Designing a minibinder against a Rieske domain-containing protein

The binder covers a surface made of an exposed strand near the target's amino terminus and the acidic side chains around it. The target is a Rieske domain-containing protein from Pseudomonadota, and the binder is a 65-residue minibinder that presents a strand and a helix to it. Every structure described here, and every gain, loss or tie, is a computed estimate and not a measurement.

Target sequence: MSELFAICSTYEIDDGGARGFVLARLDESGAAKPWPIIVTRKSNSFFGFENACPHQGKRLDTVPGEFLDEEGNFLTCGVHHAQFDLDSGQCFIGPCQGKALTPVTLVIDDGDVCLVDVPLAEEDGLDLEEPDTFPEVMITSD

Starting binder sequence: SPPYAKYEGKRYNIIMFKEDGLYRLIIEVFIEDKKGNLVTETRERIFPTLLKAEEKIEEVILRYQ

Predicted starting complex, target first:
Amino acid sequence: MSELFAICSTYEIDDGGARGFVLARLDESGAAKPWPIIVTRKSNSFFGFENACPHQGKRLDTVPGEFLDEEGNFLTCGVHHAQFDLDSGQCFIGPCQGKALTPVTLVIDDGDVCLVDVPLAEEDGLDLEEPDTFPEVMITSD
Amino acid sequence: SPPYAKYEGKRYNIIMFKEDGLYRLIIEVFIEDKKGNLVTETRERIFPTLLKAEEKIEEVILRYQ
């Protein structure tokens, strides 16, 4: 039985958009490592990639959260200006031409963008709140 | 481990666990089929923060209240 980890809802990423997340992933030794990823959207399709440019392994978003070229058509590495397809992750301009972003498997289920069977640990994510703001509540409706 | 929170209604039952710093929801919804029989649909989902888990809970409550 697969475990689905909800990264975000589908509504959090606009058509043609891209959004970054930094998760904590357990390696084979059980150590938690930062795992930055990118999620892109084309129509009702969502695509995942590791946020590491194939050229030198640097994150694409030198300005945090900014992934797209000015016209919003391609992922762009802020360091070397390589450009990548939103769906395939293939590089077609720049020093990593002919290479691609490492894909991350996503599943859309009940309006959630999910990772499948990824060994995640507690870590500061993009949406973590420092204090808990919601007490435990029992809600009954008719 | 014990539940972190529970949410009950006529057409849903939701249990949240906090496990290893993550929030796991078990979501049961009760749907009437064409013959009027109550059918149970169950989903599990893991969330990185309480806020994200509670957003899903509110969505389910609004849909099935």

Each trial alters the best design so far, called the reference, and is compared with it.

Q: Trial 1 changes binder glutamate 8 to serine and phenylalanine 47 to valine. Glu8 has no lasting contact with the target, while Phe47, on the interface strand, rests against target Ala6. How does the pair fare?

A: It ranks far lower, and the binder can no longer be placed reliably on the target. Valine may cover Ala6 less well than the ring does, but the two swaps cannot be separated.

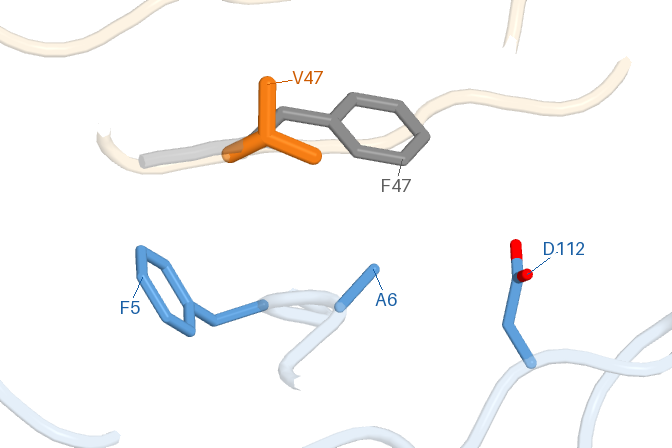
Phenylalanine 47 to valine, with the old side chain gray, the new one orange, and target Phe5, Ala6 and Asp112 blue. The close-ups each come from a single predicted structure, whose polar contacts are dashed; the description keeps to bonds found in a majority of the models.

Q: The binder's helix residue Lys56 forms salt bridges with target Asp110 and Asp112 and a hydrogen bond to the Asp110 backbone. What comes of lysine 56 to asparagine in trial 2?

A: Predicted binding is much weaker, and no dependable complex emerges. Asparagine is short and neutral, so it probably cannot replace a long, positive side chain beside these acids.

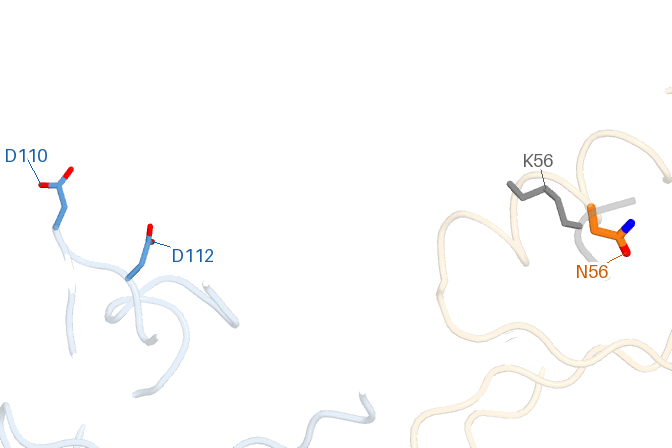
Lysine 56 to asparagine, beside target Asp110 and Asp112.

Q: Trial 3 changes aspartate 20 to tyrosine, in a binder loop that only grazes target Glu122. What happens?

A: The design ranks lower, and its position on the target is uncertain. A bulky ring may suit this loop poorly, though such a faint contact explains little.

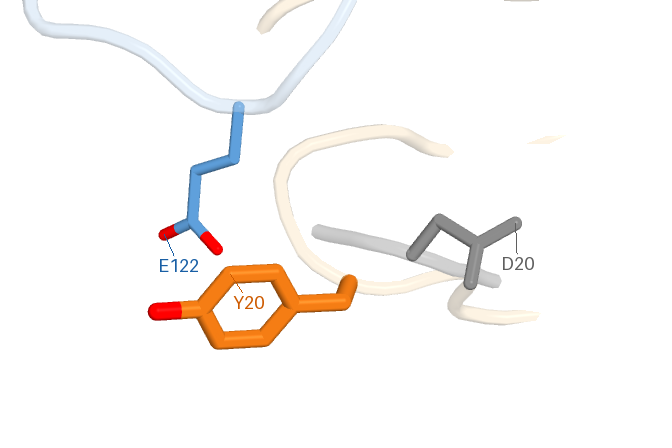
Aspartate 20 to tyrosine, laid onto the earlier design's pose near target Glu122.

Q: Binder Ile46 lies against target Glu3 and Phe5, and its backbone hydrogen-bonds to those of target Leu4 and Ala6, pairing the strands. What does isoleucine 46 to valine do in trial 4?

A: It is far inferior by the score, with no convincing bound arrangement. Valine is just one carbon smaller, which suggests that close side-chain packing here supports the strand pairing.

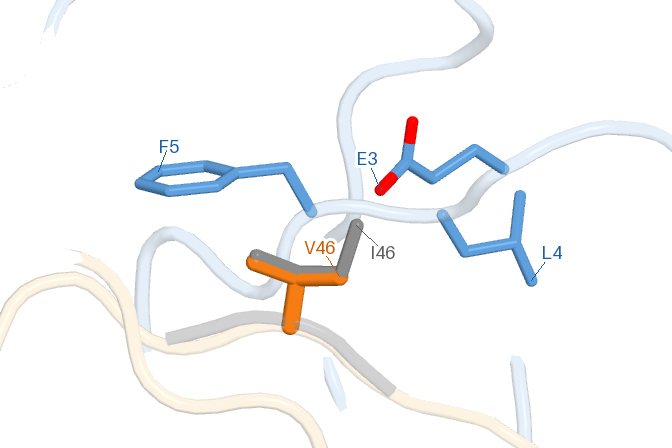
Isoleucine 46 to valine, with target Glu3, Leu4 and Phe5.

Q: Trial 5 combines lysine 10 to asparagine in a binder loop with glutamate 54 to leucine in the helix. Neither original residue touches the target consistently. Where does it rank?

A: Far lower, and the complex becomes uncertain. The contacts do not explain this, although either swap might disturb the binder's own fold.

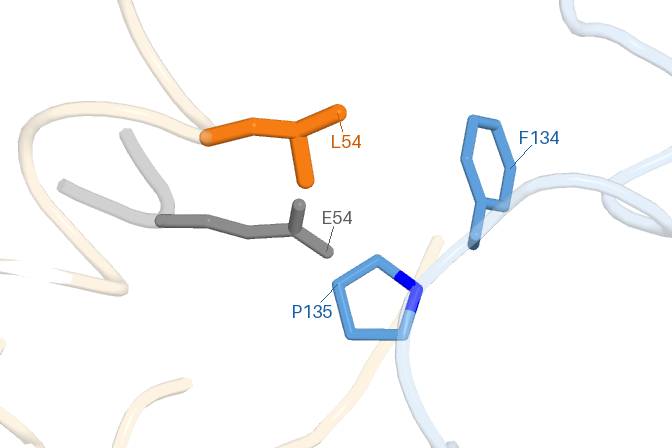
Glutamate 54 to leucine, with target Phe134 and Pro135.

Q: Binder Pro48 sits in the loop just past the interface strand, against target Phe5. How does proline 48 to serine compare in trial 6?

A: It ranks higher and becomes the reference. Ser48 still meets Phe5, and also touches and hydrogen-bonds to target Glu123. The binder shifts, and its Leu22 leaves Phe5. The new bond or a more flexible backbone could account for the gain.

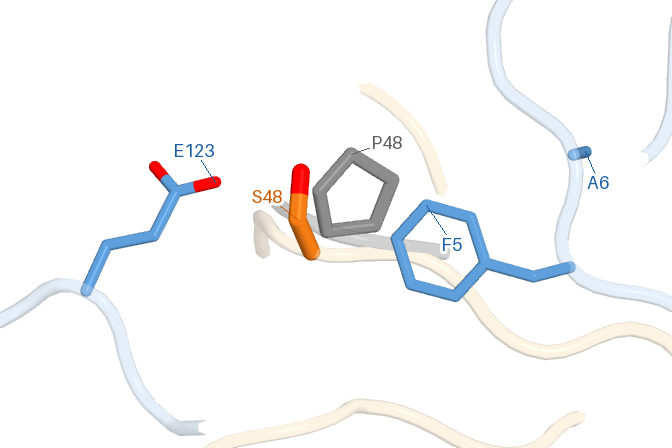
Proline 48 to serine, with target Phe5, Ala6 and Glu123.

Q: Trial 7 changes proline 2 to histidine, near the start of the binder chain, where there is no persistent target contact. What is the effect?

A: The design ranks worse. His2 finds no regular partner on the target either, so the interface offers no explanation.

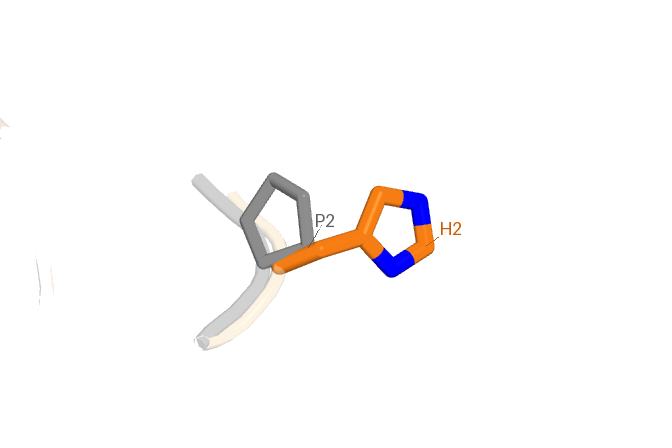
Proline 2 to histidine, with no target residue near enough to draw.

Q: From the interface strand, binder Arg45 lies against target Leu4, Asp109 and Cys114, hydrogen-bonds to the Asp109 backbone, and forms salt bridges with Asp109 and Asp112. What follows from arginine 45 to glycine in trial 8?

A: Predicted binding is far weaker, and the binder has no trustworthy placement. Removing the side chain presumably costs both the packing of its long stem and the charge pairing of its tip.

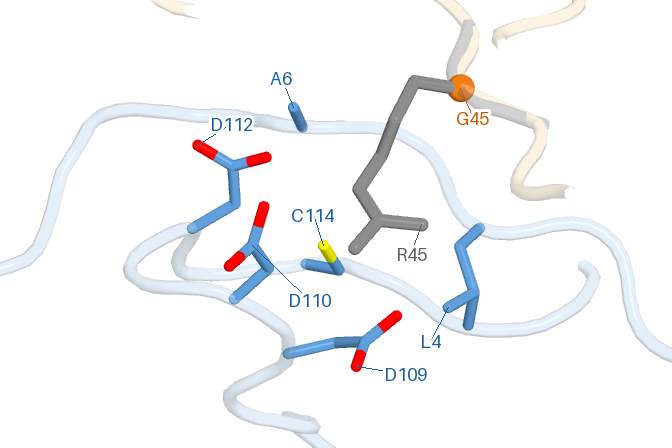
Arginine 45 to glycine, overlaid on the earlier design's pose among target Leu4, Asp109, Asp112 and Cys114.

Q: Trial 9 changes binder aspartate 20 to lysine, at the loop position that brushes target Glu122. How does reversing the charge turn out?

A: It is superior by the score, so Lys20 joins Ser48 in the reference. Contact with Glu122 stays marginal. Lysine may better suit the acidic surroundings, but losing the negative charge cannot be the whole reason, since tyrosine also removes it and ranks lower.

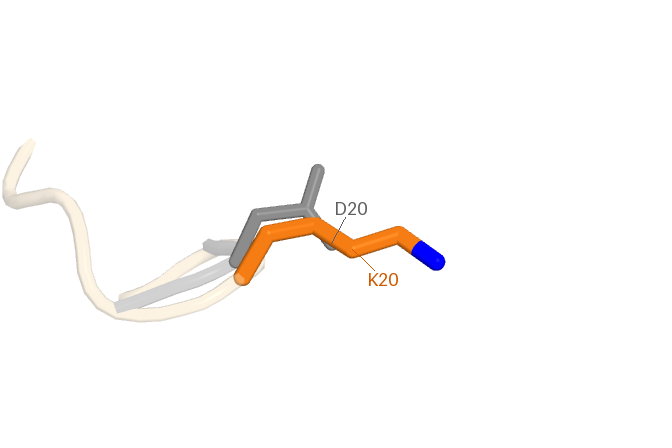
Aspartate 20 to lysine, with no target residue close enough to show.

Q: Binder Arg43, on the interface strand, forms a salt bridge with target Asp109 and leans on target Asp110, which pairs with Arg63 of the binder helix. What of trial 10, arginine 43 to isoleucine plus arginine 63 to tyrosine?

A: It ranks much worse, leaving the binding arrangement in doubt. Loss of positive charge beside these aspartates is a likely cause, though the share of each swap is unknown.

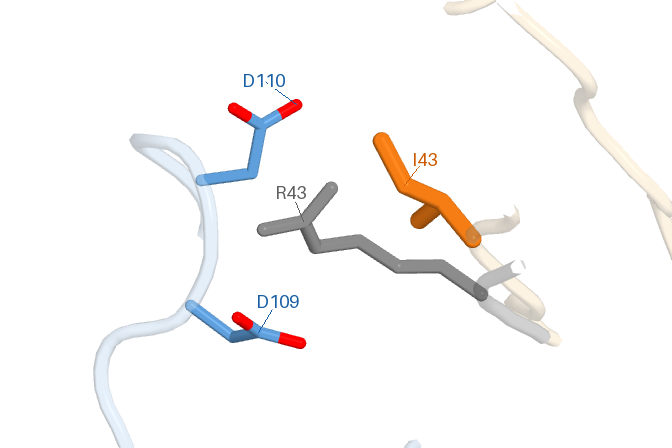
Arginine 43 to isoleucine, beside target Asp109 and Asp110.

Q: Trial 11 changes binder serine 48 to glycine and lysine 52 to arginine. Ser48 contacts target Phe5 and Glu123, and Lys52, on the helix, forms a salt bridge with target Glu12. What is the result?

A: The design ranks far higher, and both swaps enter the reference. Arg52 keeps the salt bridge, adds a hydrogen bond to the backbone of target Ile7, and rests on target Cys8. Gly48 only skims Phe5, while binder Arg45 regains contact with target Ala6. Arginine's longer reach and extra hydrogen-bond donors plausibly help, but glycine's flexibility may contribute too.

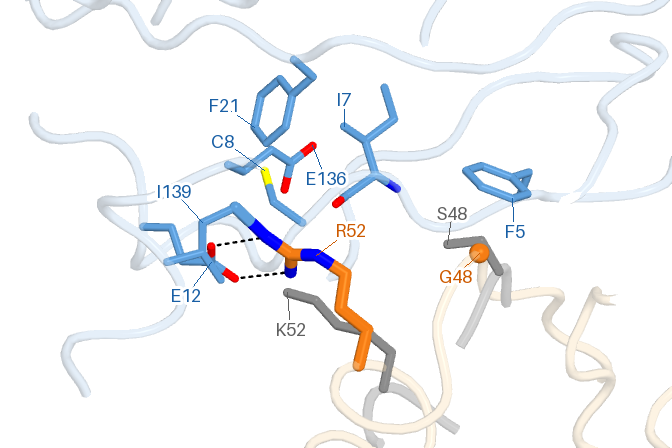
Lysine 52 to arginine and serine 48 to glycine, with target residues including Phe5, Ile7, Cys8 and Glu12.

Q: Binder Leu22, on a neighboring strand, now sits against target Leu120, and binder Arg63 still pairs with target Asp110. How do leucine 22 to isoleucine and arginine 63 to lysine fare in trial 12?

A: Together they are far inferior by the score. Ile22 only grazes target Phe5, and Lys63 scarcely reaches Asp110. Binder Arg43 also loses its salt bridge to target Asp109, and binder Glu44 comes near the like-charged target Glu3. Shape and reach seem to matter even when chemical class is preserved, though neither swap is tested alone.

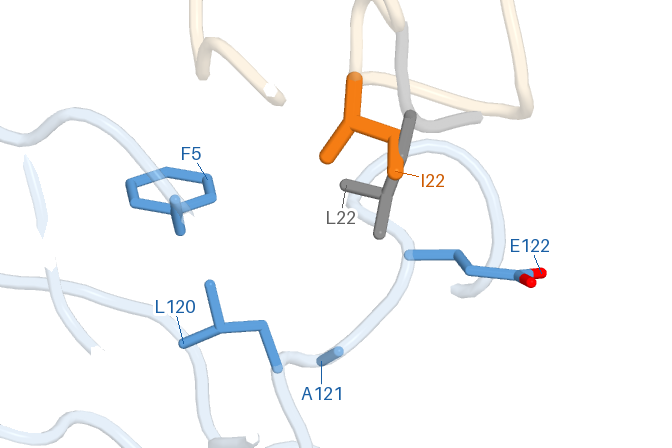
Leucine 22 to isoleucine, with target Phe5, Leu120, Ala121 and Glu122.

Q: Trial 13 changes binder arginine 45 to aspartate, where the arginine touches target Leu4, Ala6 and Cys114 and bridges target Asp109 and Asp112. What happens to predicted binding?

A: It is predicted to be much weaker, with no credible docking. A short acidic side chain would probably repel those aspartates as well as give up the packing.

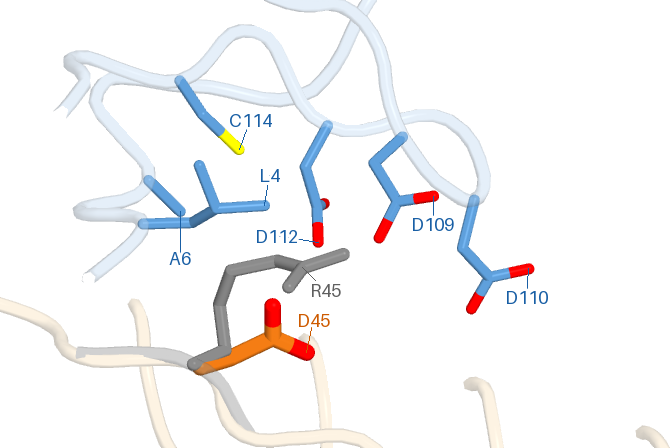
Arginine 45 to aspartate, superposed on the earlier design's pose near target Leu4, Ala6, Asp109 and Asp112.

Q: Trial 14 pairs binder arginine 45 to tyrosine, facing the same aspartates, with glycine 48 to tryptophan, at the fringe of target Phe5. How do the aromatic side chains compare?

A: The design ranks far lower and cannot be positioned with confidence. Tyrosine cannot supply arginine's salt bridges, in keeping with the other swaps at 45, and tryptophan might also crowd the loop.

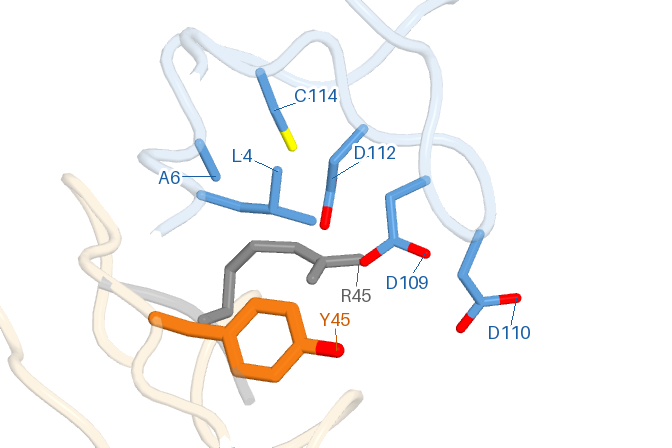
Arginine 45 to tyrosine, with target residues including Asp109, Asp110, Asp112 and Cys114.

Q: Binder Lys20 makes only glancing contact with target Glu122. What does lysine 20 to histidine bring in trial 15?

A: The ranking is about level, and the reference keeps lysine. The binder shifts, with His20 still just brushing Glu122. Because histidine is mostly neutral, a full positive charge appears unnecessary here.

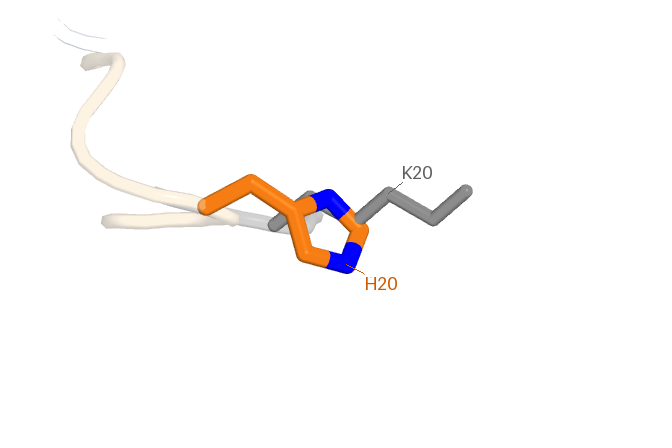
Lysine 20 to histidine, with no target residue within drawing range.

Q: Binder Arg52 engages the target's Ile7 backbone, Cys8 and Glu12. Where does arginine 52 to phenylalanine land in trial 16?

A: It ranks lower. The ring settles against target Ala6, Ile7 and Cys8, but the binder moves and its Leu22 loses target Leu120. Nonpolar packing apparently does not repay the lost salt bridge and hydrogen bond.

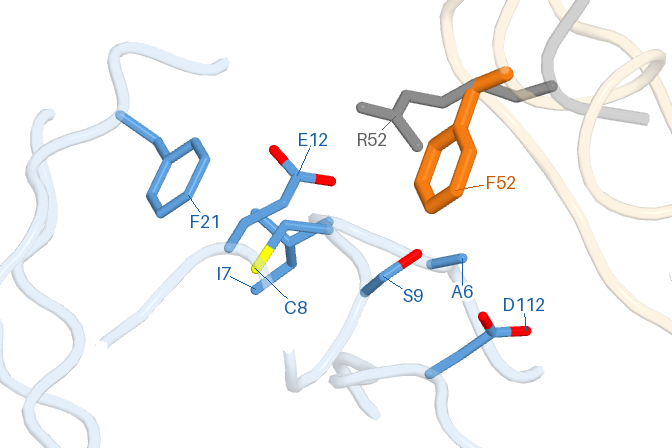
Arginine 52 to phenylalanine, with target residues including Ala6, Ile7, Cys8 and Glu12.

Q: Trial 17 changes binder arginine 43 to histidine, where the arginine pairs with target Asp109 and touches target Asp110. What is the outcome?

A: Predicted binding is weaker. His43 holds no stable contact with the target, and the binder shifts. Histidine is probably too short and too weakly charged to engage Asp109.

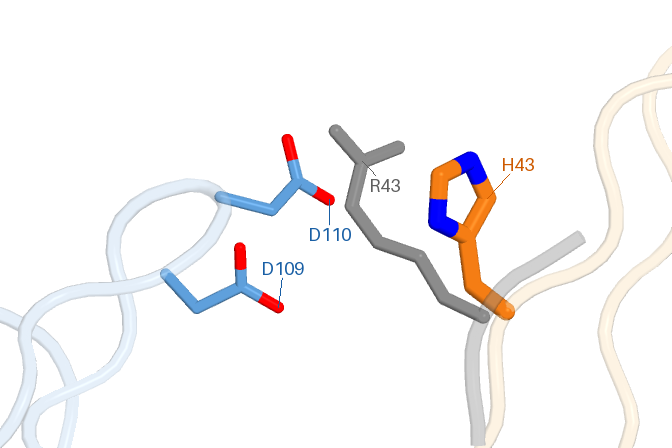
Arginine 43 to histidine, near target Asp109 and Asp110.

Q: Trial 18 joins isoleucine 46 to leucine with arginine 52 to tryptophan. Binder Ile46 runs along the target strand from Glu3 to Ala6, and binder Arg52 meets target Ile7, Cys8 and Glu12. How does it rank?

A: Far worse. Leu46 preserves the packing and backbone bonds, whereas Trp52 lies against target Glu12 and Ser141 without arginine's salt bridge or hydrogen bond. That points toward position 52, as the phenylalanine trial does, but a cost from leucine cannot be excluded.

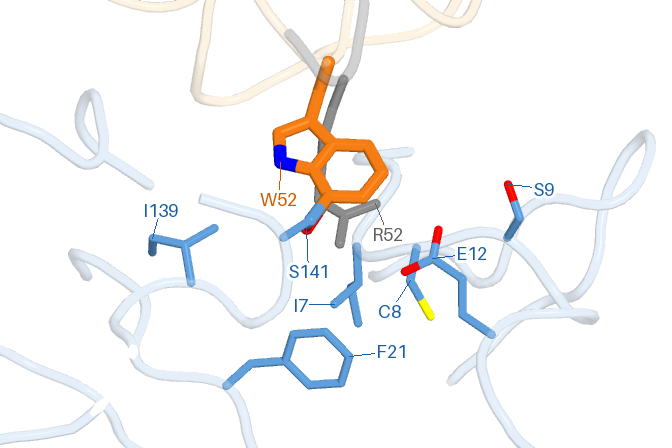
Arginine 52 to tryptophan, with target residues including Ile7, Cys8, Glu12 and Ser141.

Q: Binder Glu55, on the helix, lies near target Glu12 in the starting design but has no sustained target contact in the reference. What does glutamate 55 to arginine do in trial 19?

A: Predicted binding is essentially unchanged, and the swap is not kept. Arg55 does not engage the target either, which may be why its charge matters little.

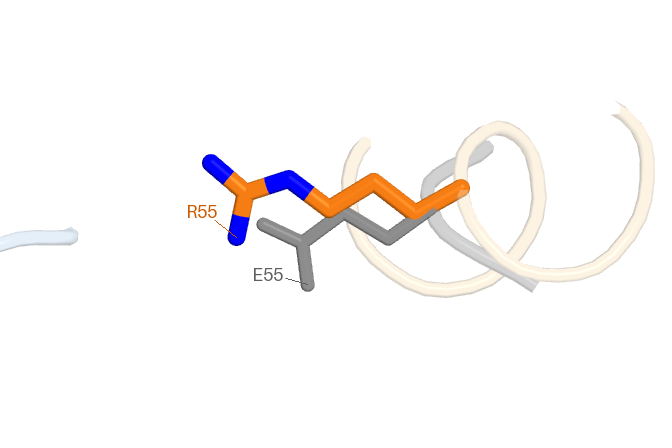
Glutamate 55 to arginine, with no target residue close enough to appear.

The best design overall is the reference from trial 11. It differs from the start by aspartate 20 to lysine, proline 48 to glycine and lysine 52 to arginine. It ranks far higher than the starting design, and its interface is predicted with confidence.

Final binder sequence: SPPYAKYEGKRYNIIMFKEKGLYRLIIEVFIEDKKGNLVTETRERIFGTLLRAEEKIEEVILRYQ

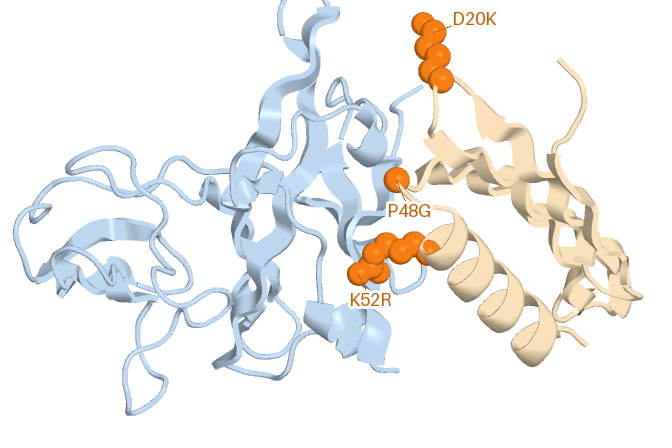
The whole final complex, with the target pale blue, the binder pale orange, and the side chains that differ from the start as orange spheres.

Against this target, the predictions favor a binder strand that pairs with the backbone at target Leu4 and Ala6, supported by hydrophobic side chains. Isoleucine at binder position 46 covers target Phe5, and shortening it to valine is costly. Binder Phe47 against target Ala6 and binder Leu22 against target Leu120 look worth keeping, although each is changed only alongside another swap.

They also favor long, positive side chains facing the target's acids: binder Arg45 for Asp109 and Asp112, Lys56 for Asp110 and Asp112, Arg43 for Asp109, and Arg52 for Glu12 and the Ile7 backbone. Binder Arg63 at target Asp110 fits the pattern, on evidence from paired swaps only. In the binder's loops, they favor a small residue at 48 and lysine or histidine at 20 over aspartate or tyrosine.

The swaps to avoid are those that trade these salt bridges for short, acidic or aromatic side chains. Added positive charge with no partner, as at binder position 55, brings no predicted gain, and positions away from the interface cannot be assumed free to change.